# A nanobody against an Ignavibacteriota ferredoxin

The starting design was a nanobody modelled against a ferredoxin from Ignavibacteriota, on a site made mostly of loops. Both chains are numbered sequentially, without an antibody numbering scheme.

Target: MPWIITRLCADCQDTACVKVCPVDCIYGLTVDDSNYRKQLFIHPEECINCAACEPECPWGAIFEDAATPEIFKEDIEINAKIFEAHPKEEFTTTPEPIKTHPSPEEIEENYKKWGYQK

Starting nanobody: QVQLQESGGGVVGPGGSLRLACAFSGRIDGIEVEAWFRQTPGEERDFVAAIRRKYGTASYGDFVEGRFTITRDNAKNTVNLQMNFLKPEDTADYYCAALLSRPGKFGKMYWGQGTQVTVSS

In CDR3, F106 nestled among the target's Y27, H43, E46, F83, K88 and F91, while the backbones of K105 and G107 hydrogen-bonded to target K88 and E46. The binder's V33 and L99 lay against target V23, and R52 in CDR2 formed a salt bridge with target D24. Framework residues F37 and F47 covered target I48, with F47 also reaching C50.

Every structure and every effect on binding described here was computed by a predictive model, and none was measured.

## Trial 1: S101G/F106S

Binder S101 only grazed target K88, whereas F106 occupied the largely aromatic pocket around target Y27, F83 and F91. The double mutation was strongly disfavored by the calculation, and no reliable complex emerged. Serine probably left the pocket unfilled, although glycine may also have loosened CDR3.

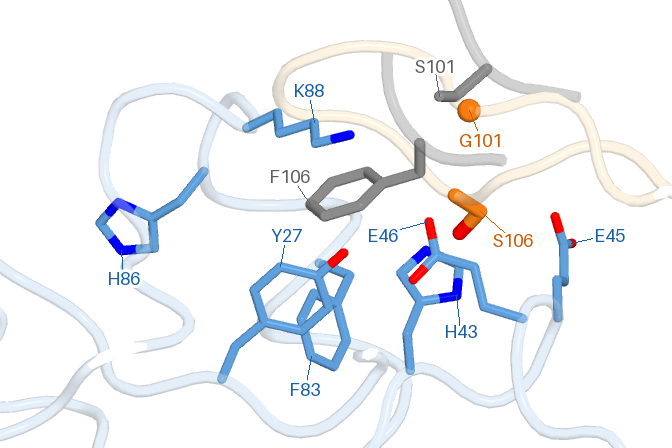
S101G/F106S laid onto the earlier pose near target Y27, F83 and K88, with old side chains gray, new ones orange and target residues blue. Throughout, dashed lines are the polar contacts of just the one model drawn; the text goes by what most predictions agree on, which may be fewer bonds.

## Trial 2: V33T

V33, in CDR1, rested against target V23. With threonine there, predicted affinity was essentially unchanged, and the starting design remained the current lead. Threonine kept the contact, plausibly because it shares valine's branched shape, while binder R52 lost a hydrogen bond to the backbone of target C21.

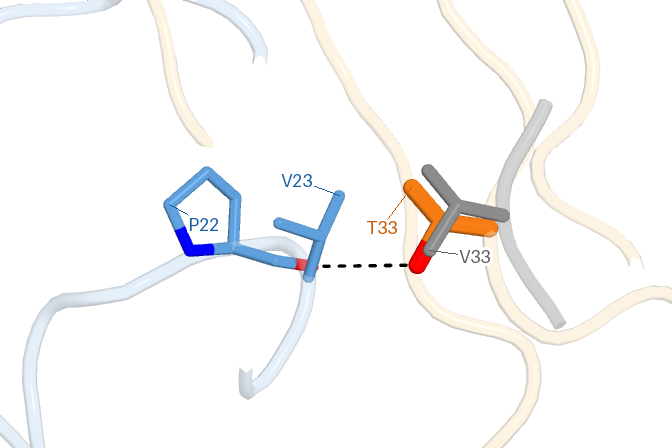
V33T beside target P22 and V23.

## Trial 3: E32Y/G107A

E32, in CDR1, had no lasting partner, and G107 held target E46 through its backbone. The pair outperformed the starting design in silico and became the current lead.

Y32 lay against target V23 and hydrogen-bonded to its backbone, while A107 kept the bond to E46 and added nonpolar contact with it. Binder E44 also reached target M1, though R52 and L99 lost some contacts. Closer packing and one less carboxylate near target D24 and E46 may both have helped, but neither mutation can be credited alone.

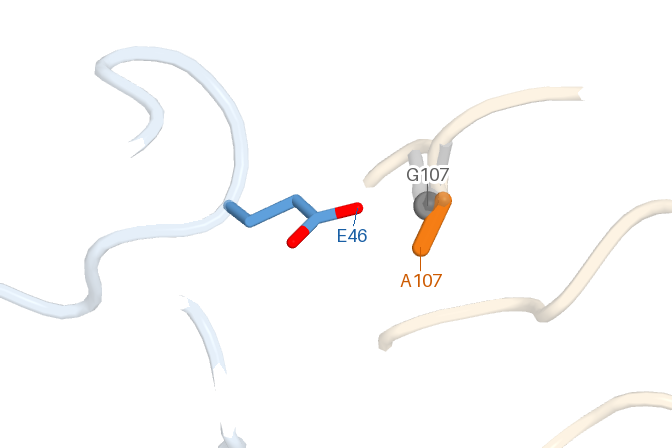
G107A beside target E46.

## Trial 4: R52Y/L99G/F106Y

R52 bonded to target D24 and the P22 backbone, L99 touched target V23, and F106 filled its pocket. Predicted affinity fell sharply, and the model could not place the binder with confidence. Losing a salt bridge, removing a nonpolar side chain and pushing a hydroxyl into the pocket could each have contributed.

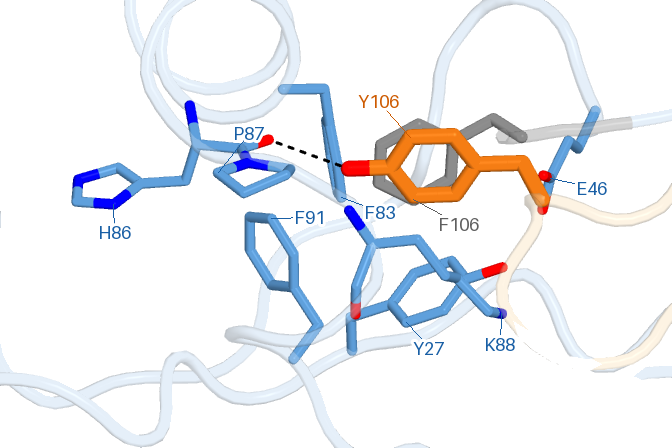
F106Y among target Y27, E46, F83, K88 and F91.

## Trial 5: S59W/F106A

S59, in CDR2, lay against target P22, and F106 sat in its pocket. This variant underperformed badly in silico and had no dependable binding mode. Alanine cannot span the space of a phenyl ring, though tryptophan may also have crowded P22.

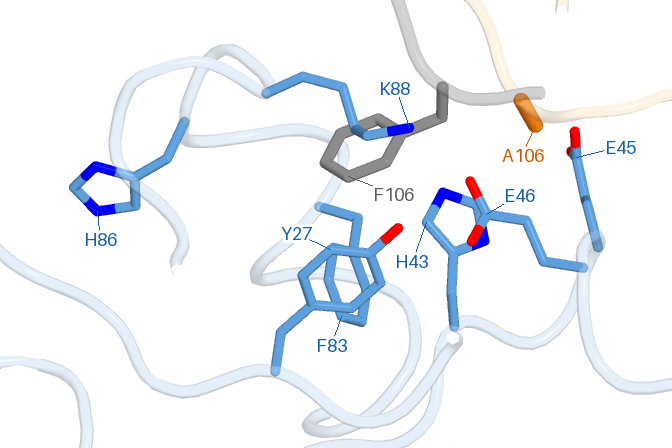
F106A among target Y27, H43, E46 and F83.

## Trial 6: F106V

This time the pocket residue F106 was mutated alone. The calculation strongly disfavored valine and again gave no credible complex. Hydrophobicity by itself was thus insufficient, and the pocket probably needs the reach and flat face of a ring. Loss of that ring could also account for trials 1 and 5.

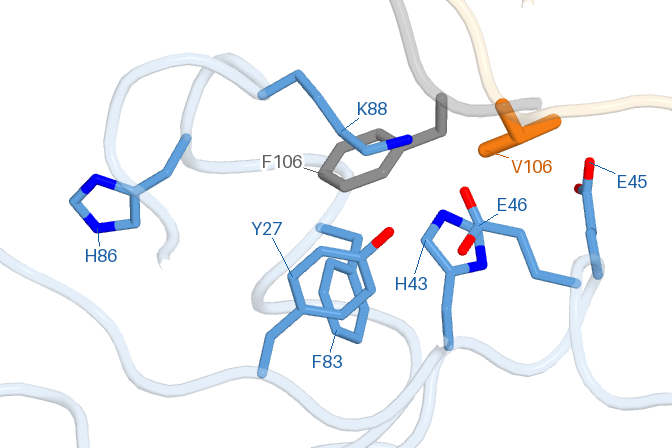
F106V among target Y27, H43, E46 and F83.

## Trial 7: Y32R

Y32 leaned on target V23 and bonded to its backbone. Arginine brought a large fall in predicted affinity. It preserved the hydrogen bond and gained a salt bridge with target E46, but gave up the packing against V23 and approached the positive target K88. Binder E44 and S59 also lost contacts. The salt bridge apparently could not repay lost packing and nearby repulsion.

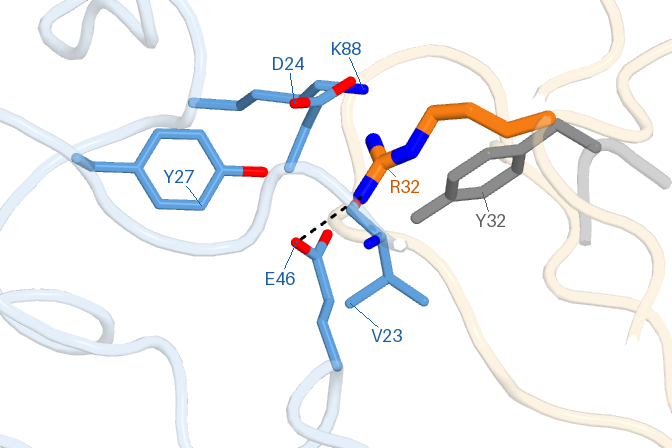
Y32R near target V23, D24, E46 and K88.

## Trial 8: S59F/A107H

S59 touched target P22, and A107 both touched and hydrogen-bonded to target E46. The variant underperformed the current lead in silico. Yet F59 and H107 kept those interactions, and H107 added a hydrogen bond to target K88. The contacts do not explain the decline, though either larger side chain may have fitted awkwardly.

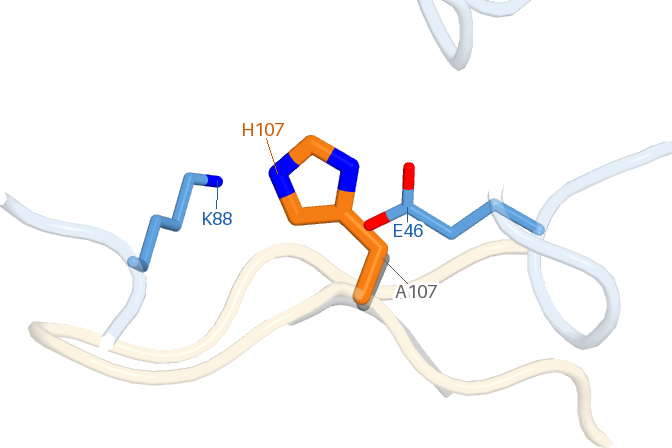
A107H beside target E46 and K88.

## Trial 9: A107V

A107 sat against target E46, directly after the binder's pocket-filling F106. Predicted affinity dropped steeply with valine, and the placement of the binder became uncertain. Since the larger histidine had allowed a complex, size alone is an unlikely cause. Branching next to the backbone may have disturbed the bond to E46.

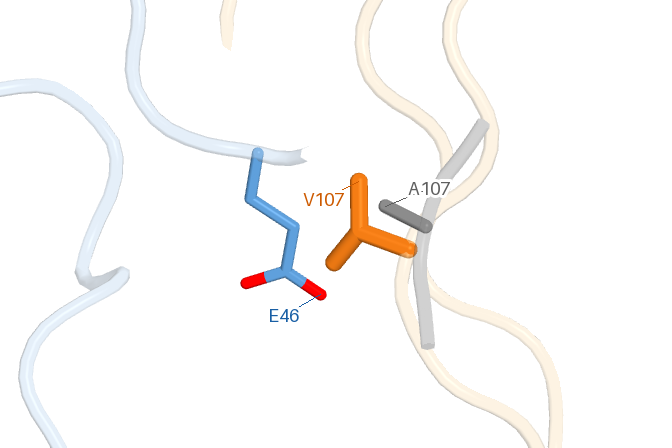
A107V beside target E46.

## Trial 10: S101R

S101, in CDR3, had no persistent contact in the current lead. Arginine was favored by the calculation and was carried forward. Its only notable new neighbor was the like-charged target K88, so direct contacts do not explain the gain. Longer-range attraction to target D24 and E46 is one possibility.

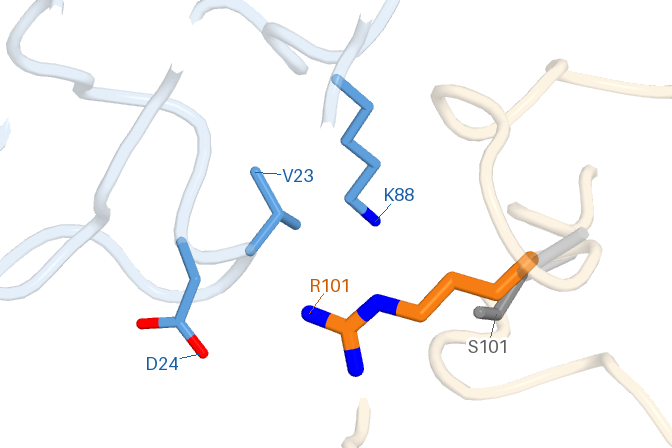
S101R near target V23, D24 and K88.

## Trial 11: A58P/K105E/M109R

A58, in CDR2, stood clear of the target. In CDR3, K105 now only brushed target K88, and M109 skimmed target E45 through I48. The calculation was about neutral toward the combination, which was not kept.

P58 made no contact, but the E105 backbone bonded to K88, R109 bonded to the E45 and C47 backbones, and binder R101 formed a salt bridge with E46. These polar gains may have been offset by the cost of shedding water or by strain from proline.

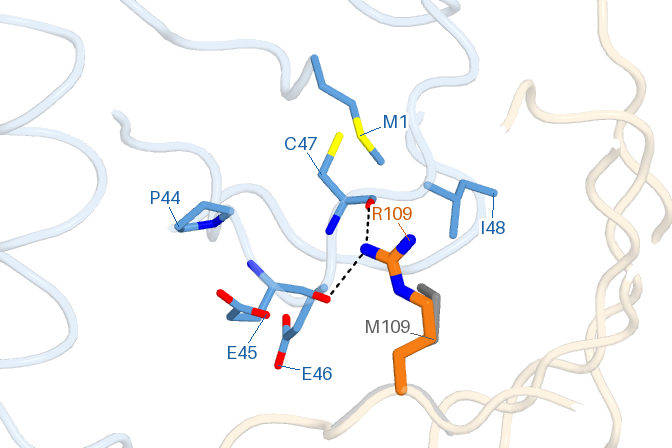
M109R beside target E45, E46, C47 and I48.

## Trial 12: D29S/Y55E/K105E

Neither D29 in CDR1 nor Y55 in CDR2 engaged the target, and K105 lightly touched target K88. Predicted affinity rose, and this variant became the current lead.

S29 and E55 stayed out of contact, while E105 hydrogen-bonded through its backbone to K88. Replacing a positive charge near that lysine is chemically reasonable. However, K105E had brought no net gain with different partners in trial 11, so its share is unresolved.

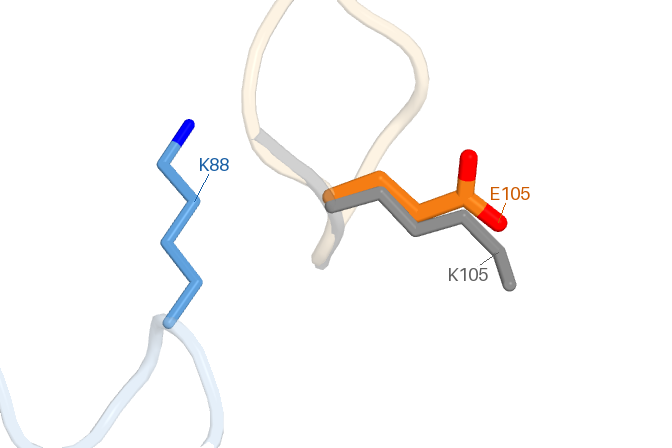
K105E beside target K88.

## Trial 13: V33Y/A107D

V33 and A107 fitted against target V23 and E46, respectively. The pair was heavily disfavored by the calculation, with no trustworthy arrangement of the chains. Aspartate would put a negative charge beside E46, and tyrosine might overfill valine's space. Either could have been responsible.

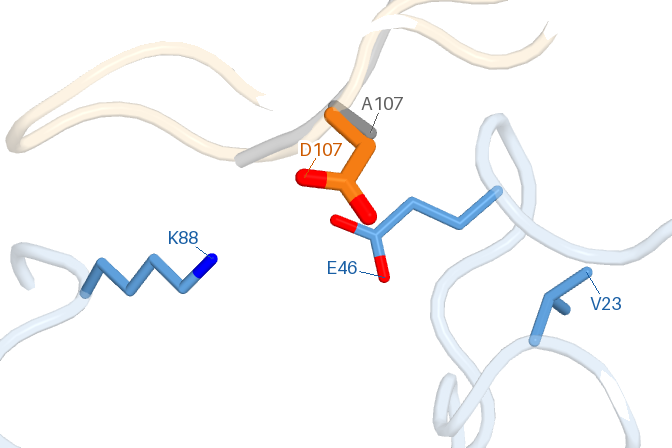
A107D near target V23, E46 and K88.

## Trial 14: I28T

I28, in CDR1, lay outside the interface. The variant performed about as well in silico as the current lead and was not retained. Threonine likewise found no partner, consistent with a position that contributes little to recognition.

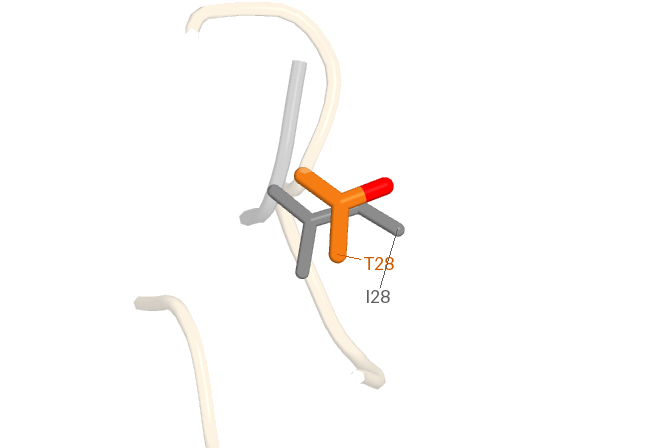
I28T, with no target residue close enough to be drawn.

## Trial 15: V33T/S59D

V33 touched target V23, and S59 touched target P22. Predicted affinity fell by a wide margin. Both contacts survived, and T33 even bonded to the P22 backbone, although binder E105 lost its bond to target K88. V33T had been neutral in an earlier background, so suspicion falls on aspartate, which may be costly to shield from water against a proline.

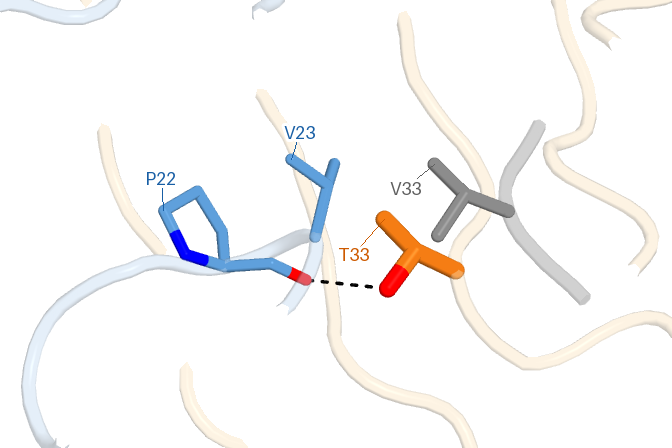
V33T beside target P22 and V23.

## Trial 16: Y32L

Y32 supplied both packing and a hydrogen bond at target V23. Leucine greatly underperformed it in silico. L32 no longer engaged the target, and binder E105 lost its bond to K88, though R52 regained contacts with target C21 and P22. A shorter, purely nonpolar side chain apparently could perform neither of tyrosine's roles.

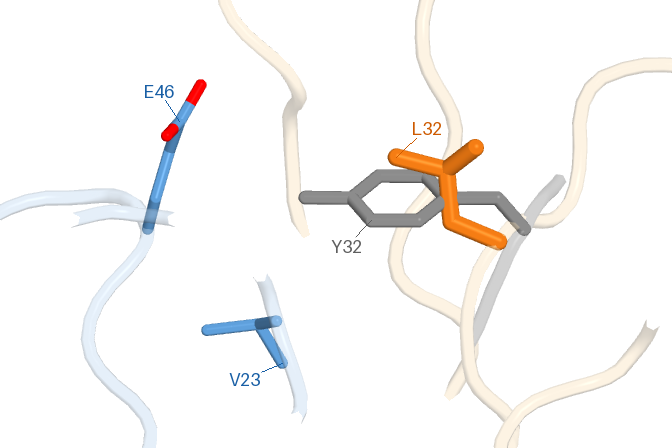
Y32L near target V23 and E46.

## Trial 17: Y32M/E105W

Y32 held target V23, and the E105 backbone bonded to target K88. The calculation strongly disfavored this pair. M32 and W105 made only glancing contact with those partners, and both hydrogen bonds disappeared, although binder R101 now leaned on K88. The result fits a preference for tyrosine at position 32, but tryptophan may share the blame.

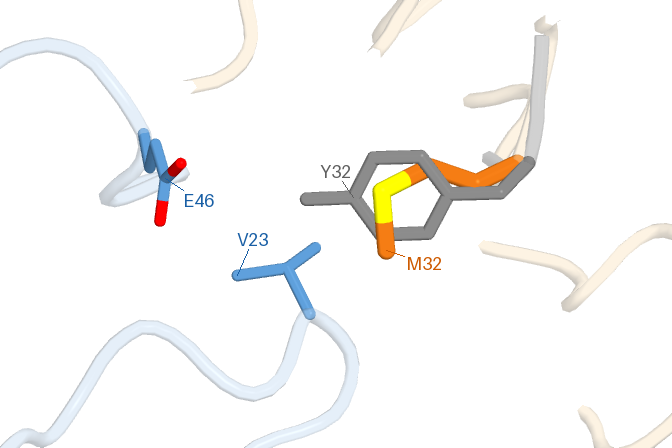
Y32M near target V23 and E46.

## What the target asks of a binder

The best design came from trial 12 and carried D29S/E32Y/Y55E/S101R/K105E/G107A. It far outperformed the start in silico, with a confidently predicted interface.

Final nanobody: QVQLQESGGGVVGPGGSLRLACAFSGRISGIYVEAWFRQTPGEERDFVAAIRRKEGTASYGDFVEGRFTITRDNAKNTVNLQMNFLKPEDTADYYCAALLRRPGEFAKMYWGQGTQVTVSS

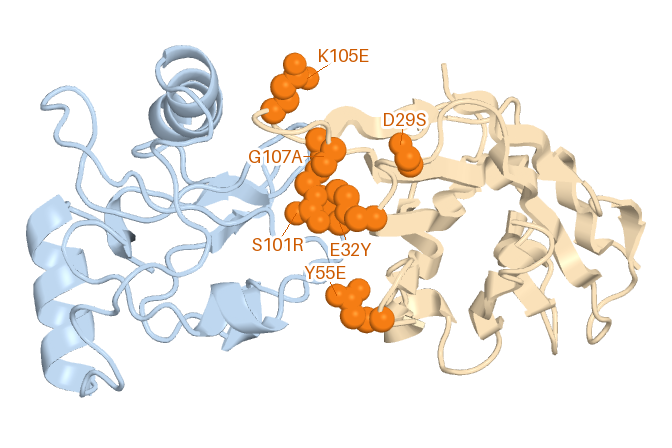
The final complex, with the target pale blue, the binder pale orange and side chains that differ from the start as orange spheres.

The predictions favor phenylalanine at binder position 106, in the pocket around target Y27, F83 and F91, and a small alanine at 107 against E46. They favor tyrosine at 32, which both covers target V23 and bonds to its backbone, with a compact side chain at 33. Arginine at 101 is preferred over serine for unclear reasons, and glutamate at 105 near K88 has support only in combination. The binder's R52 against D24, L99 against V23, F37 and F47 over I48, and E44 at M1 complete the modelled interface, though none was tested alone.

The calculations argue against shrinking F106, placing valine at 107, or replacing Y32 with arginine or an aliphatic residue. Less directly, they discourage bulky or acidic side chains at 59 and 107. Extra hydrogen bonds and salt bridges did not reliably raise predicted affinity, and the favored designs all preserved the close fit at V23 and in the aromatic pocket.